Variants of a nanobody against acylphosphatase

The target was a bacterial acylphosphatase: MRRRARISFSSTAARIWPVIRRRVVVQGQVQGVFFRDSVRRMAQQRGVKGWVANRPDAAVEAVFEGEPEAVERLVDFCREGPRGARVDSVDVTDEEPENLTGFDVR

The starting nanobody, numbered sequentially like the target, was: EVQLVESGGGLVQPGGSLTLSCAASGFTFSTSYFAWYRQAPGKKRELVAGIYGSRYKGYDDSVKGRFTISRDNAKNSVYLQMNSLRAEDTAVYYCARPRFRRYKLIPDVWGQGTLVTVSS

Modelled complex:
């Protein structure tokens, strides 16, 4: 009986890509629904740095800086949005890390 | 069909250099993560270097300062420049496409590998 070969590889993406930075712009019915506070809480829990802000054009904009898997969780949250939000689109852009130290609501 | 095809392996003396290439097809190249792994005889396949976009590059400590990963979007290709090669760098080198799967970055496509031998 032939056994399936097990591919074993180290380890977490975090060791190879310790910090990335992404900017997201969320369009939809996304302001006034605790979007920014929800993002801040998740970012703090996962060690992600950056900021989140309401834009004058009714979008929510955020910058996430951290380990790729943690940043992906924040970006994925923005695609779903908190209860009460309707997310129509999310634009994601890669940016150069700035070595941010906190997470701000702006 | 999603494919990754490595080339550029060969025999090289210690201290020498080689450039590995990985040609990608069948998927959107510019928005994908790419990585090089290597597997020495009797050992597990290990992550060597990764790239996303043009700027997010990372390396295992054993190759930092000697290896450089890069990409050329016009040629749908990823490269591994290997300098100051040592005997312990002898391995089959694999190109891979990591994808997020339940928030983990795990390869879902592998090339067939290219052998690098570093020997006097």
């Amino acid at each position: 009986m032939r056994r399936r070969a097990r591919i074993s590889f180290s380890s977490t993406a975090a060791r190879i890509w310790p910090v990335i930075r992404r900017r997201v712009v969320v369009q939809g019915q996304v302001q006034g629904v605790f979007f920014r506070d929800s993002v801040r809480r998740m970012a703090q829990q996962r060690g992600v740095k950056g900021w989140v802000a309401n834009r004058p054009d009714a979008a929510v904009e955020a910058v996430f800086e951290g380990e790729p898997e943690a940043v992906e969780r924040l970006v994925d949250f923005c695609r779903e949005g908190p209860r009460g939000a309707r997310v129509d689109s999310v634009d994601v852009t890669d940016e150069e890390p700035e070595n941010l130290t906190g997470f701000d609501v702006r | 069909e999603v494919q990754l095809v490595e080339s550029g392996g060969g025999l090289v003396q210690p201290g020498g250099s080689l450039t590995l290439s990985c040609a990608a097809s069948g998927f959107t190249f510019s928005t994908s993560y790419f990585a090089w792994y290597r597997q020495a005889p009797g050992k597990k396949r290990e992550l060597v270097a990764g790239i996303y976009g043009s700027r997010y590059k990372g390396y295992d400590d054993s190759v930092k300062g000697r290896f450089t990963i890069s990409r050329d979007n016009a040629k749908n290709s990823v490269y591994l420049q290997m300098n100051s090669l040592r005997a312990e760098d002898t391995a089959v080198y694999y190109c891979a496409r990591p994808r997020f799967r339940r928030y983990k970055l795990i390869p879902d496509v592998w090339g067939q590998g290219t052998l690098v031998t570093v020997s006097s």

All structures and outcomes were computed rather than measured, with each mutation's effect inferred from how a prediction rated the interface.

The first mutant carried Y52L and K57P in CDR2, and it scored above the starting design. Tyr52 had rested against the target's Asp94, whereas Leu52 lay against its Trp17 and Ile20, plausibly better company for a hydrophobic side chain. Position 57 only grazed Trp17 before and after, and the binder's Tyr33 lost its contact with that ring. Both mutations were kept, and this became the reference, the best design so far.

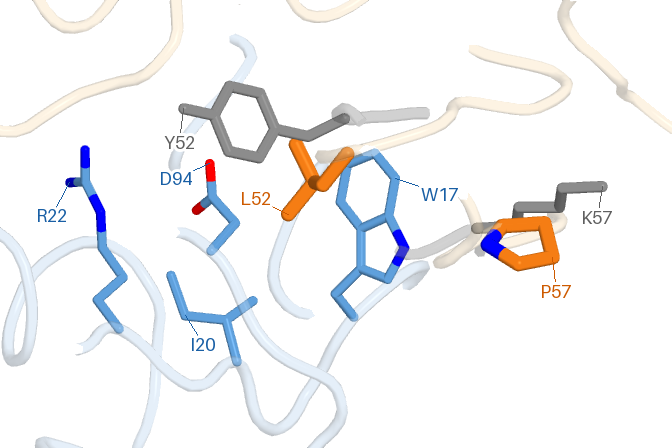
Y52L and K57P are shown with target Trp17, Ile20 and Asp94, with old side chains gray, new ones orange and target residues blue. Here and below, any dashes link polar atoms that lie close in one sampled model; the description keeps to bonds found in a majority of the models.

Next came R55L and G58V, also in CDR2, and predicted affinity was far lower. Arg55 had formed a salt bridge with target Glu96, which leucine cannot make, and Gly58 had brushed target Ile16 and Trp17, perhaps leaving little room for valine. The mutant could not be placed with confidence, so both explanations were tentative.

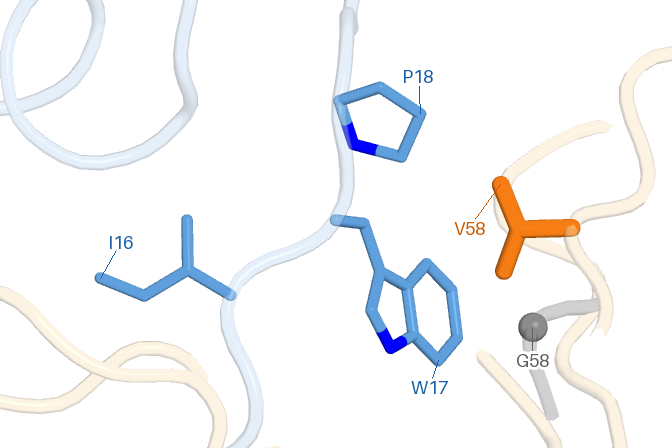
G58V is shown beside target Ile16, Trp17 and Pro18.

Combining G50F in CDR2 with Y103D in CDR3 was predicted to be very harmful. Tyr103 had lain along a target helix, against Glu69, Glu72, Arg73 and Asp76, with a hydrogen bond to Asp76. Aspartate might be repelled by that mostly acidic surface, while phenylalanine added bulk where Gly50 had skimmed target Trp17. No reliable complex emerged.

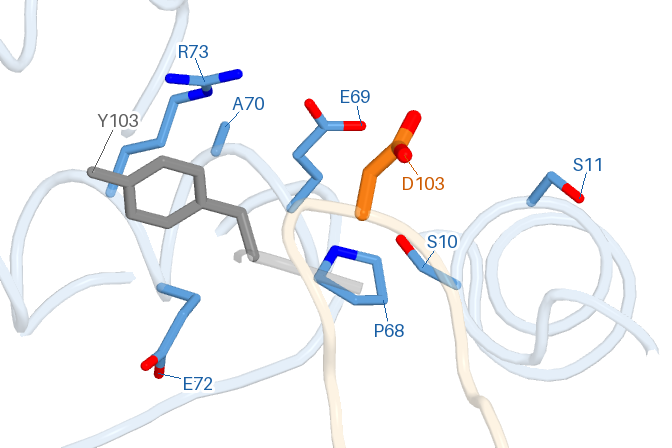
Y103D is laid onto the reference pose near target Glu69, Glu72 and Arg73.

The mutant with G58N and Y103G scored far below the reference. Its position on the target was uncertain, but glycine could supply neither the ring nor the hydroxyl of Tyr103, and asparagine added a polar group near target Ile16 and Trp17. Either could have been responsible.

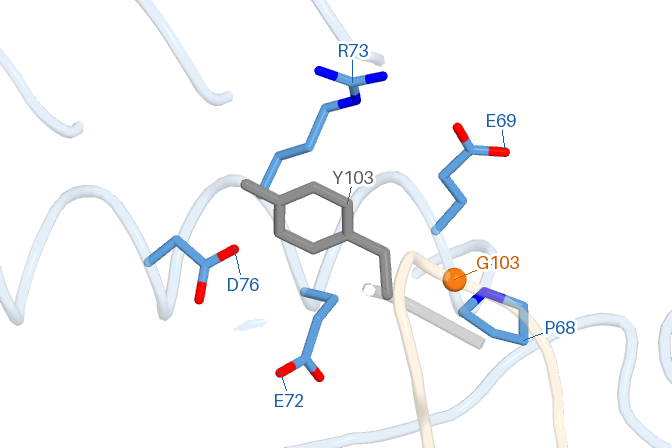
Y103G appears with target Glu69, Glu72, Arg73 and Asp76.

With R55T in CDR2 and P98L in CDR3, the nanobody was predicted to bind more tightly. Pro98 had made no lasting contact, but Leu98 reached target Trp17, and the binder's Leu47 gained a backbone hydrogen bond to target Arg15. Thr55 gave up the salt bridge to target Glu96 and found no steady partner, so that bridge seemed dispensable. Extra hydrophobic cover for Trp17 was a plausible source of the gain, though neither mutation was tested alone. Both entered the reference.

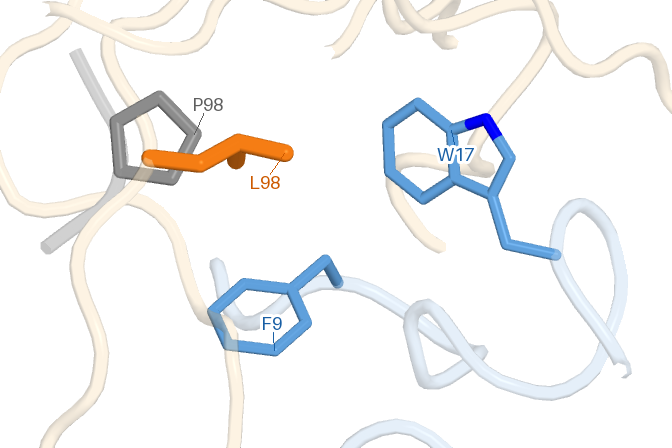
P98L is shown with target Phe9 and Trp17.

Y33S in CDR1, paired with Y103G, lowered predicted affinity. Tyr33 had hydrogen-bonded to target Arg22 and Asp94 and leaned on the latter, while the shorter serine kept only the bond to Asp94. Gly103 hardly reached the target helix. The binder's Tyr56 and Phe100 picked up contacts, apparently too little to replace two aromatic rings, and its Leu47 lost the bond to target Arg15.

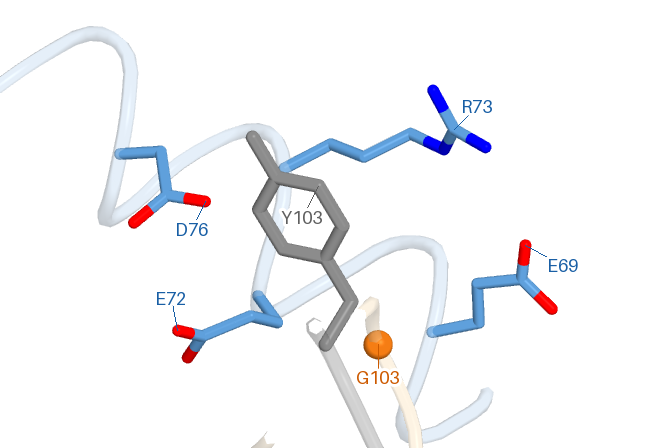
Target Glu69, Glu72, Arg73 and Asp76 are drawn around Y103G.

P57D in CDR2 and L105A in CDR3 gave a mutant expected to bind much more weakly. Leu105 had nestled against target Ala13 and Trp17, which alanine would struggle to reach, and Asp57 put a charge near the same tryptophan. Both may have disrupted this hydrophobic patch, although there was no dependable structure to confirm it.

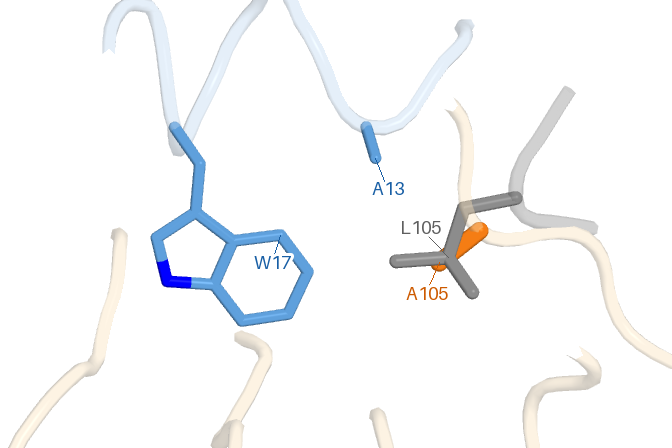
L105A is overlaid on the reference pose beside target Ala13 and Trp17.

Two CDR3 mutations, K104R and P107L, were together predicted to be strongly harmful. The salt bridge from Lys104 to target Glu69 became a simple packing contact with arginine. Pro107 had sat against target Phe9, whereas Leu107 made a hydrogen bond between its backbone and that of target Ile7. The whole nanobody shifted, gaining some contacts but separating its Tyr33 from target Asp94. Proline's rigidity may have helped hold the loop in place.

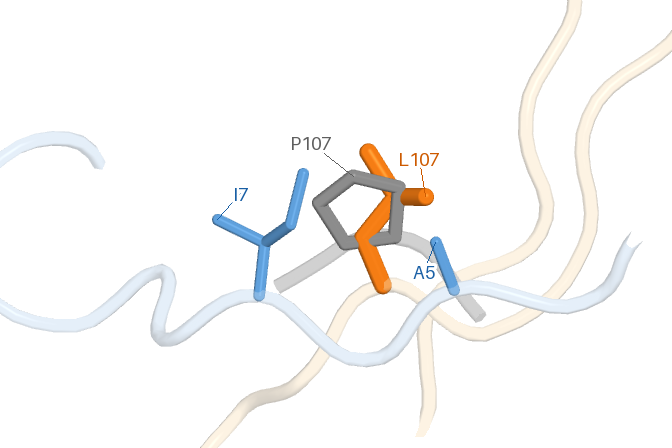
P107L is shown near target Ala5 and Ile7, with the old binder laid onto the new pose.

The mutant carrying P57F and L98F fell far below the reference. Phe57 lightly touched target Ile16 as well as Trp17, and Phe98 kept Trp17 while adding target Ala13. The only contact lost was the backbone bond from the binder's Leu47 to target Arg15, so the contacts did not explain such a large drop.

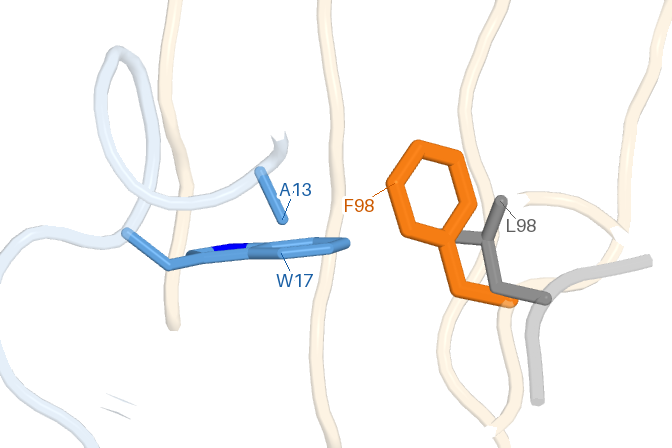
L98F appears beside target Ala13 and Trp17.

For L98M with Y103K, predicted affinity was much lower. Lysine might seem suited to an acidic helix, but it lacks the flat ring that Tyr103 had laid there, and methionine offered target Trp17 a more flexible partner than leucine. With no trustworthy placement and two mutations at once, the cause remained open.

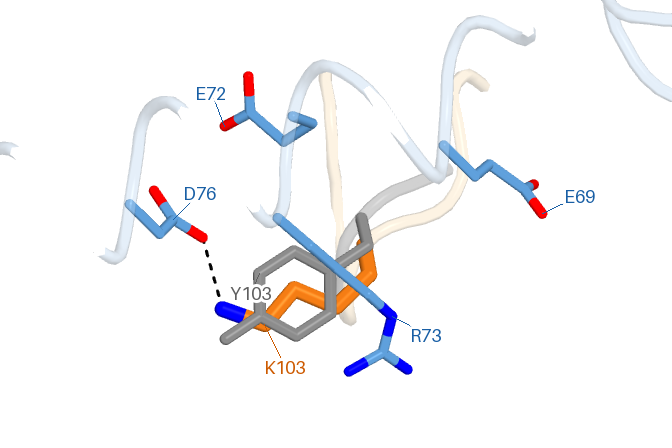
Y103K is drawn with target Glu69, Glu72, Arg73 and Asp76.

The single CDR2 mutation Y56W was predicted to be harmful. Tyr56 had fitted against target Trp17, Ile20 and Pro97 and hydrogen-bonded to the backbone of Val19. Tryptophan kept Trp17 and Pro97, adding contact with target Glu96 and a backbone hydrogen bond to Trp17, but lost Ile20 and Val19. The smaller ring with its hydroxyl seemed to suit this site better.

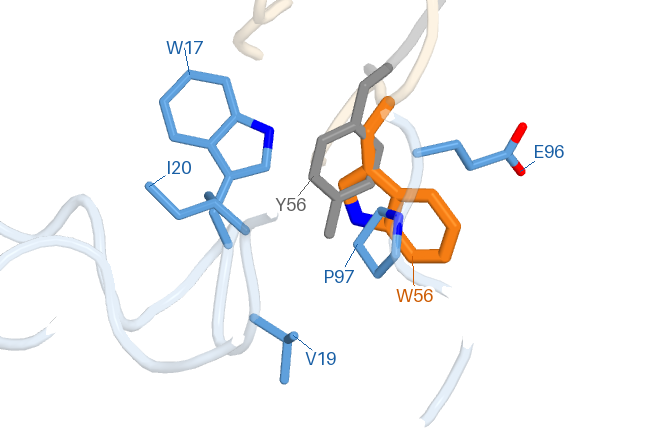
Y56W is shown among target Trp17, Val19, Ile20, Glu96 and Pro97.

When G58A accompanied Y103G, the nanobody was predicted to bind far more weakly. No convincing arrangement of the complex was found. Alanine added only a methyl group near target Ile16 and Trp17, so position 58 may need glycine's size or backbone freedom, but losing Tyr103 from the target helix could also have accounted for the result.

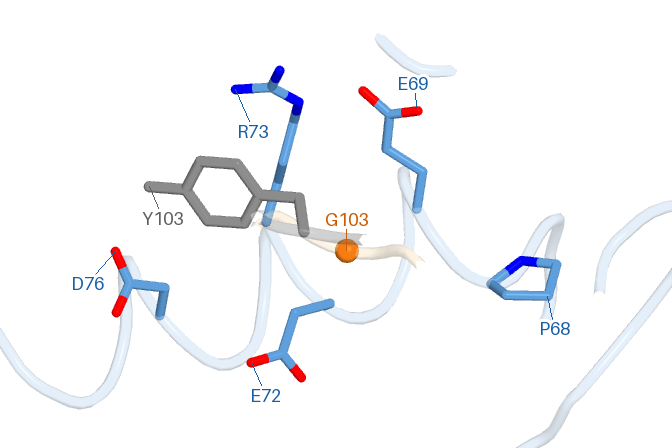
Y103G is laid onto the reference pose beside target Glu69, Glu72, Arg73 and Asp76.

T55Y in CDR2 with F100V in CDR3 scored far below the reference. Thr55 had no stable contact to lose, whereas Phe100 had spanned target Arg22, Pro68 and Glu72. Valine was probably too short to bridge that strand and helix, though the mutant's placement was unreliable and the bulky Tyr55 could have contributed.

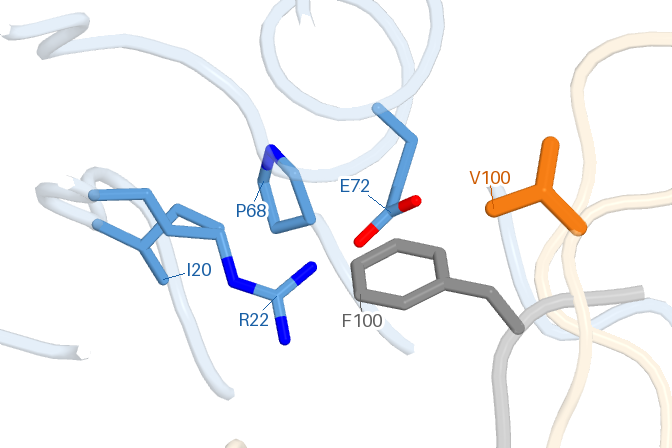
F100V appears with target Ile20, Arg22, Pro68 and Glu72.

The pair G58N and Y103G then returned, this time on the reference containing Thr55 and Leu98, and was again predicted to be very harmful. As before, the complex was poorly defined. The contact between Leu98 and target Trp17 apparently could not offset removing the tyrosine ring and adding a side chain at position 58.

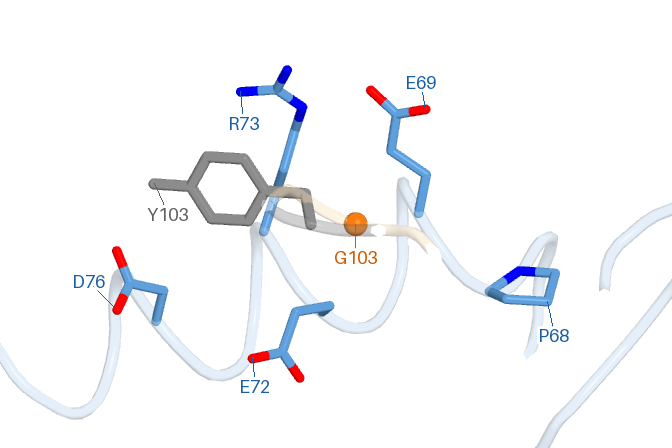
Target Pro68, Glu69, Glu72, Arg73 and Asp76 are shown with Y103G overlaid on the reference pose.

G53T, alone in CDR2, raised predicted affinity. Gly53 had no consistent partner, but threonine hydrogen-bonded to target Asp94, and the binder's neighbouring Ser54 settled against the same residue. A small hydrogen-bond donor suits a carboxylate, and this seemed to outweigh the loss of the Leu47 bond to target Arg15 and the Tyr56 contact with target Ile20. This mutant became the reference.

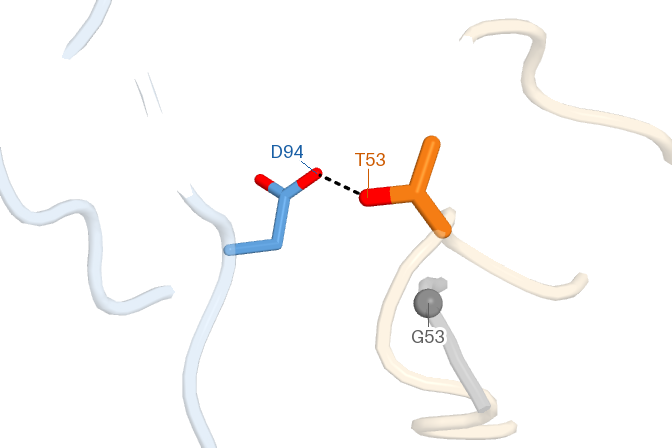
G53T is shown beside target Asp94.

Combining the reversal T53G with Y103G left predicted affinity far lower. Gly53 lost the hydrogen bond to target Asp94, and the binder's Tyr33 and Ser54 let go of that residue too. Gly103 merely skimmed target Glu69 and Arg73. New contacts from Tyr56 to target Ile20 and from Pro57 to target Trp17 apparently could not make up for loosening two separate patches.

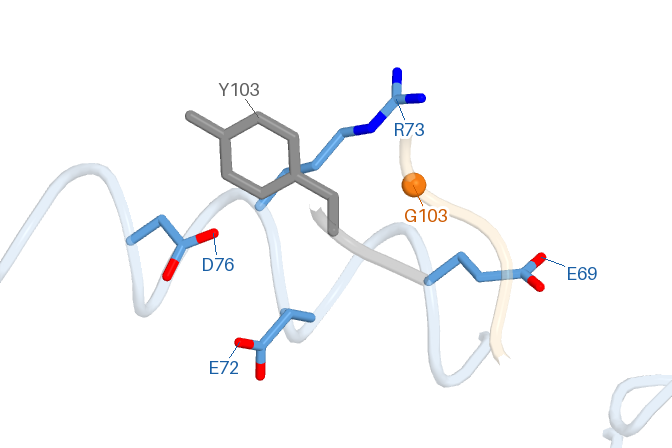
Y103G is drawn beside target Glu69, Glu72, Arg73 and Asp76.

The best design overall carried Y52L, G53T, R55T, K57P and P98L. It scored far above the start, with a confidently predicted interface, and its sequence was: EVQLVESGGGLVQPGGSLTLSCAASGFTFSTSYFAWYRQAPGKKRELVAGILTSTYPGYDDSVKGRFTISRDNAKNSVYLQMNSLRAEDTAVYYCARLRFRRYKLIPDVWGQGTLVTVSS

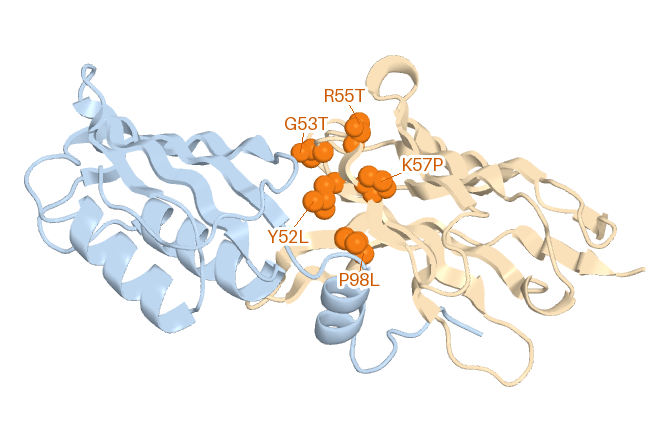
The whole final complex is shown with the target pale blue, the binder pale orange and the side chains that differ from the start as orange spheres.

What, then, did this target want from a binder? The predictions favored hydrophobic cover around its Trp17, supplied by leucines at binder positions 52, 98 and 105 and by tyrosine, in preference to tryptophan, at 56. At target Asp94 they favored hydrogen-bond donors, Tyr33 and Thr53, with Ser54 alongside. Along the target helix from Pro68 to Asp76, they favored the aromatic rings of Phe100 and Tyr103. Every mutant lacking Tyr103 scored below its reference, although each carried a second mutation. The binder's Tyr37, Ile106, Pro107 and Trp110 gathered around target Phe9, its Leu47 met target Thr12 and Ile16, and its Asp60 formed a salt bridge with target Arg15, though most of these were never varied.

The predictions argued against shrinking the large CDR3 side chains or replacing Gly50, Gly58 or Pro107, with the caution that this evidence came from paired mutations. Simply adding larger rings around target Trp17 was not rewarded either. They favored moderately sized hydrophobic residues there, hydroxyl groups at the aspartate and aromatic rings along the helix.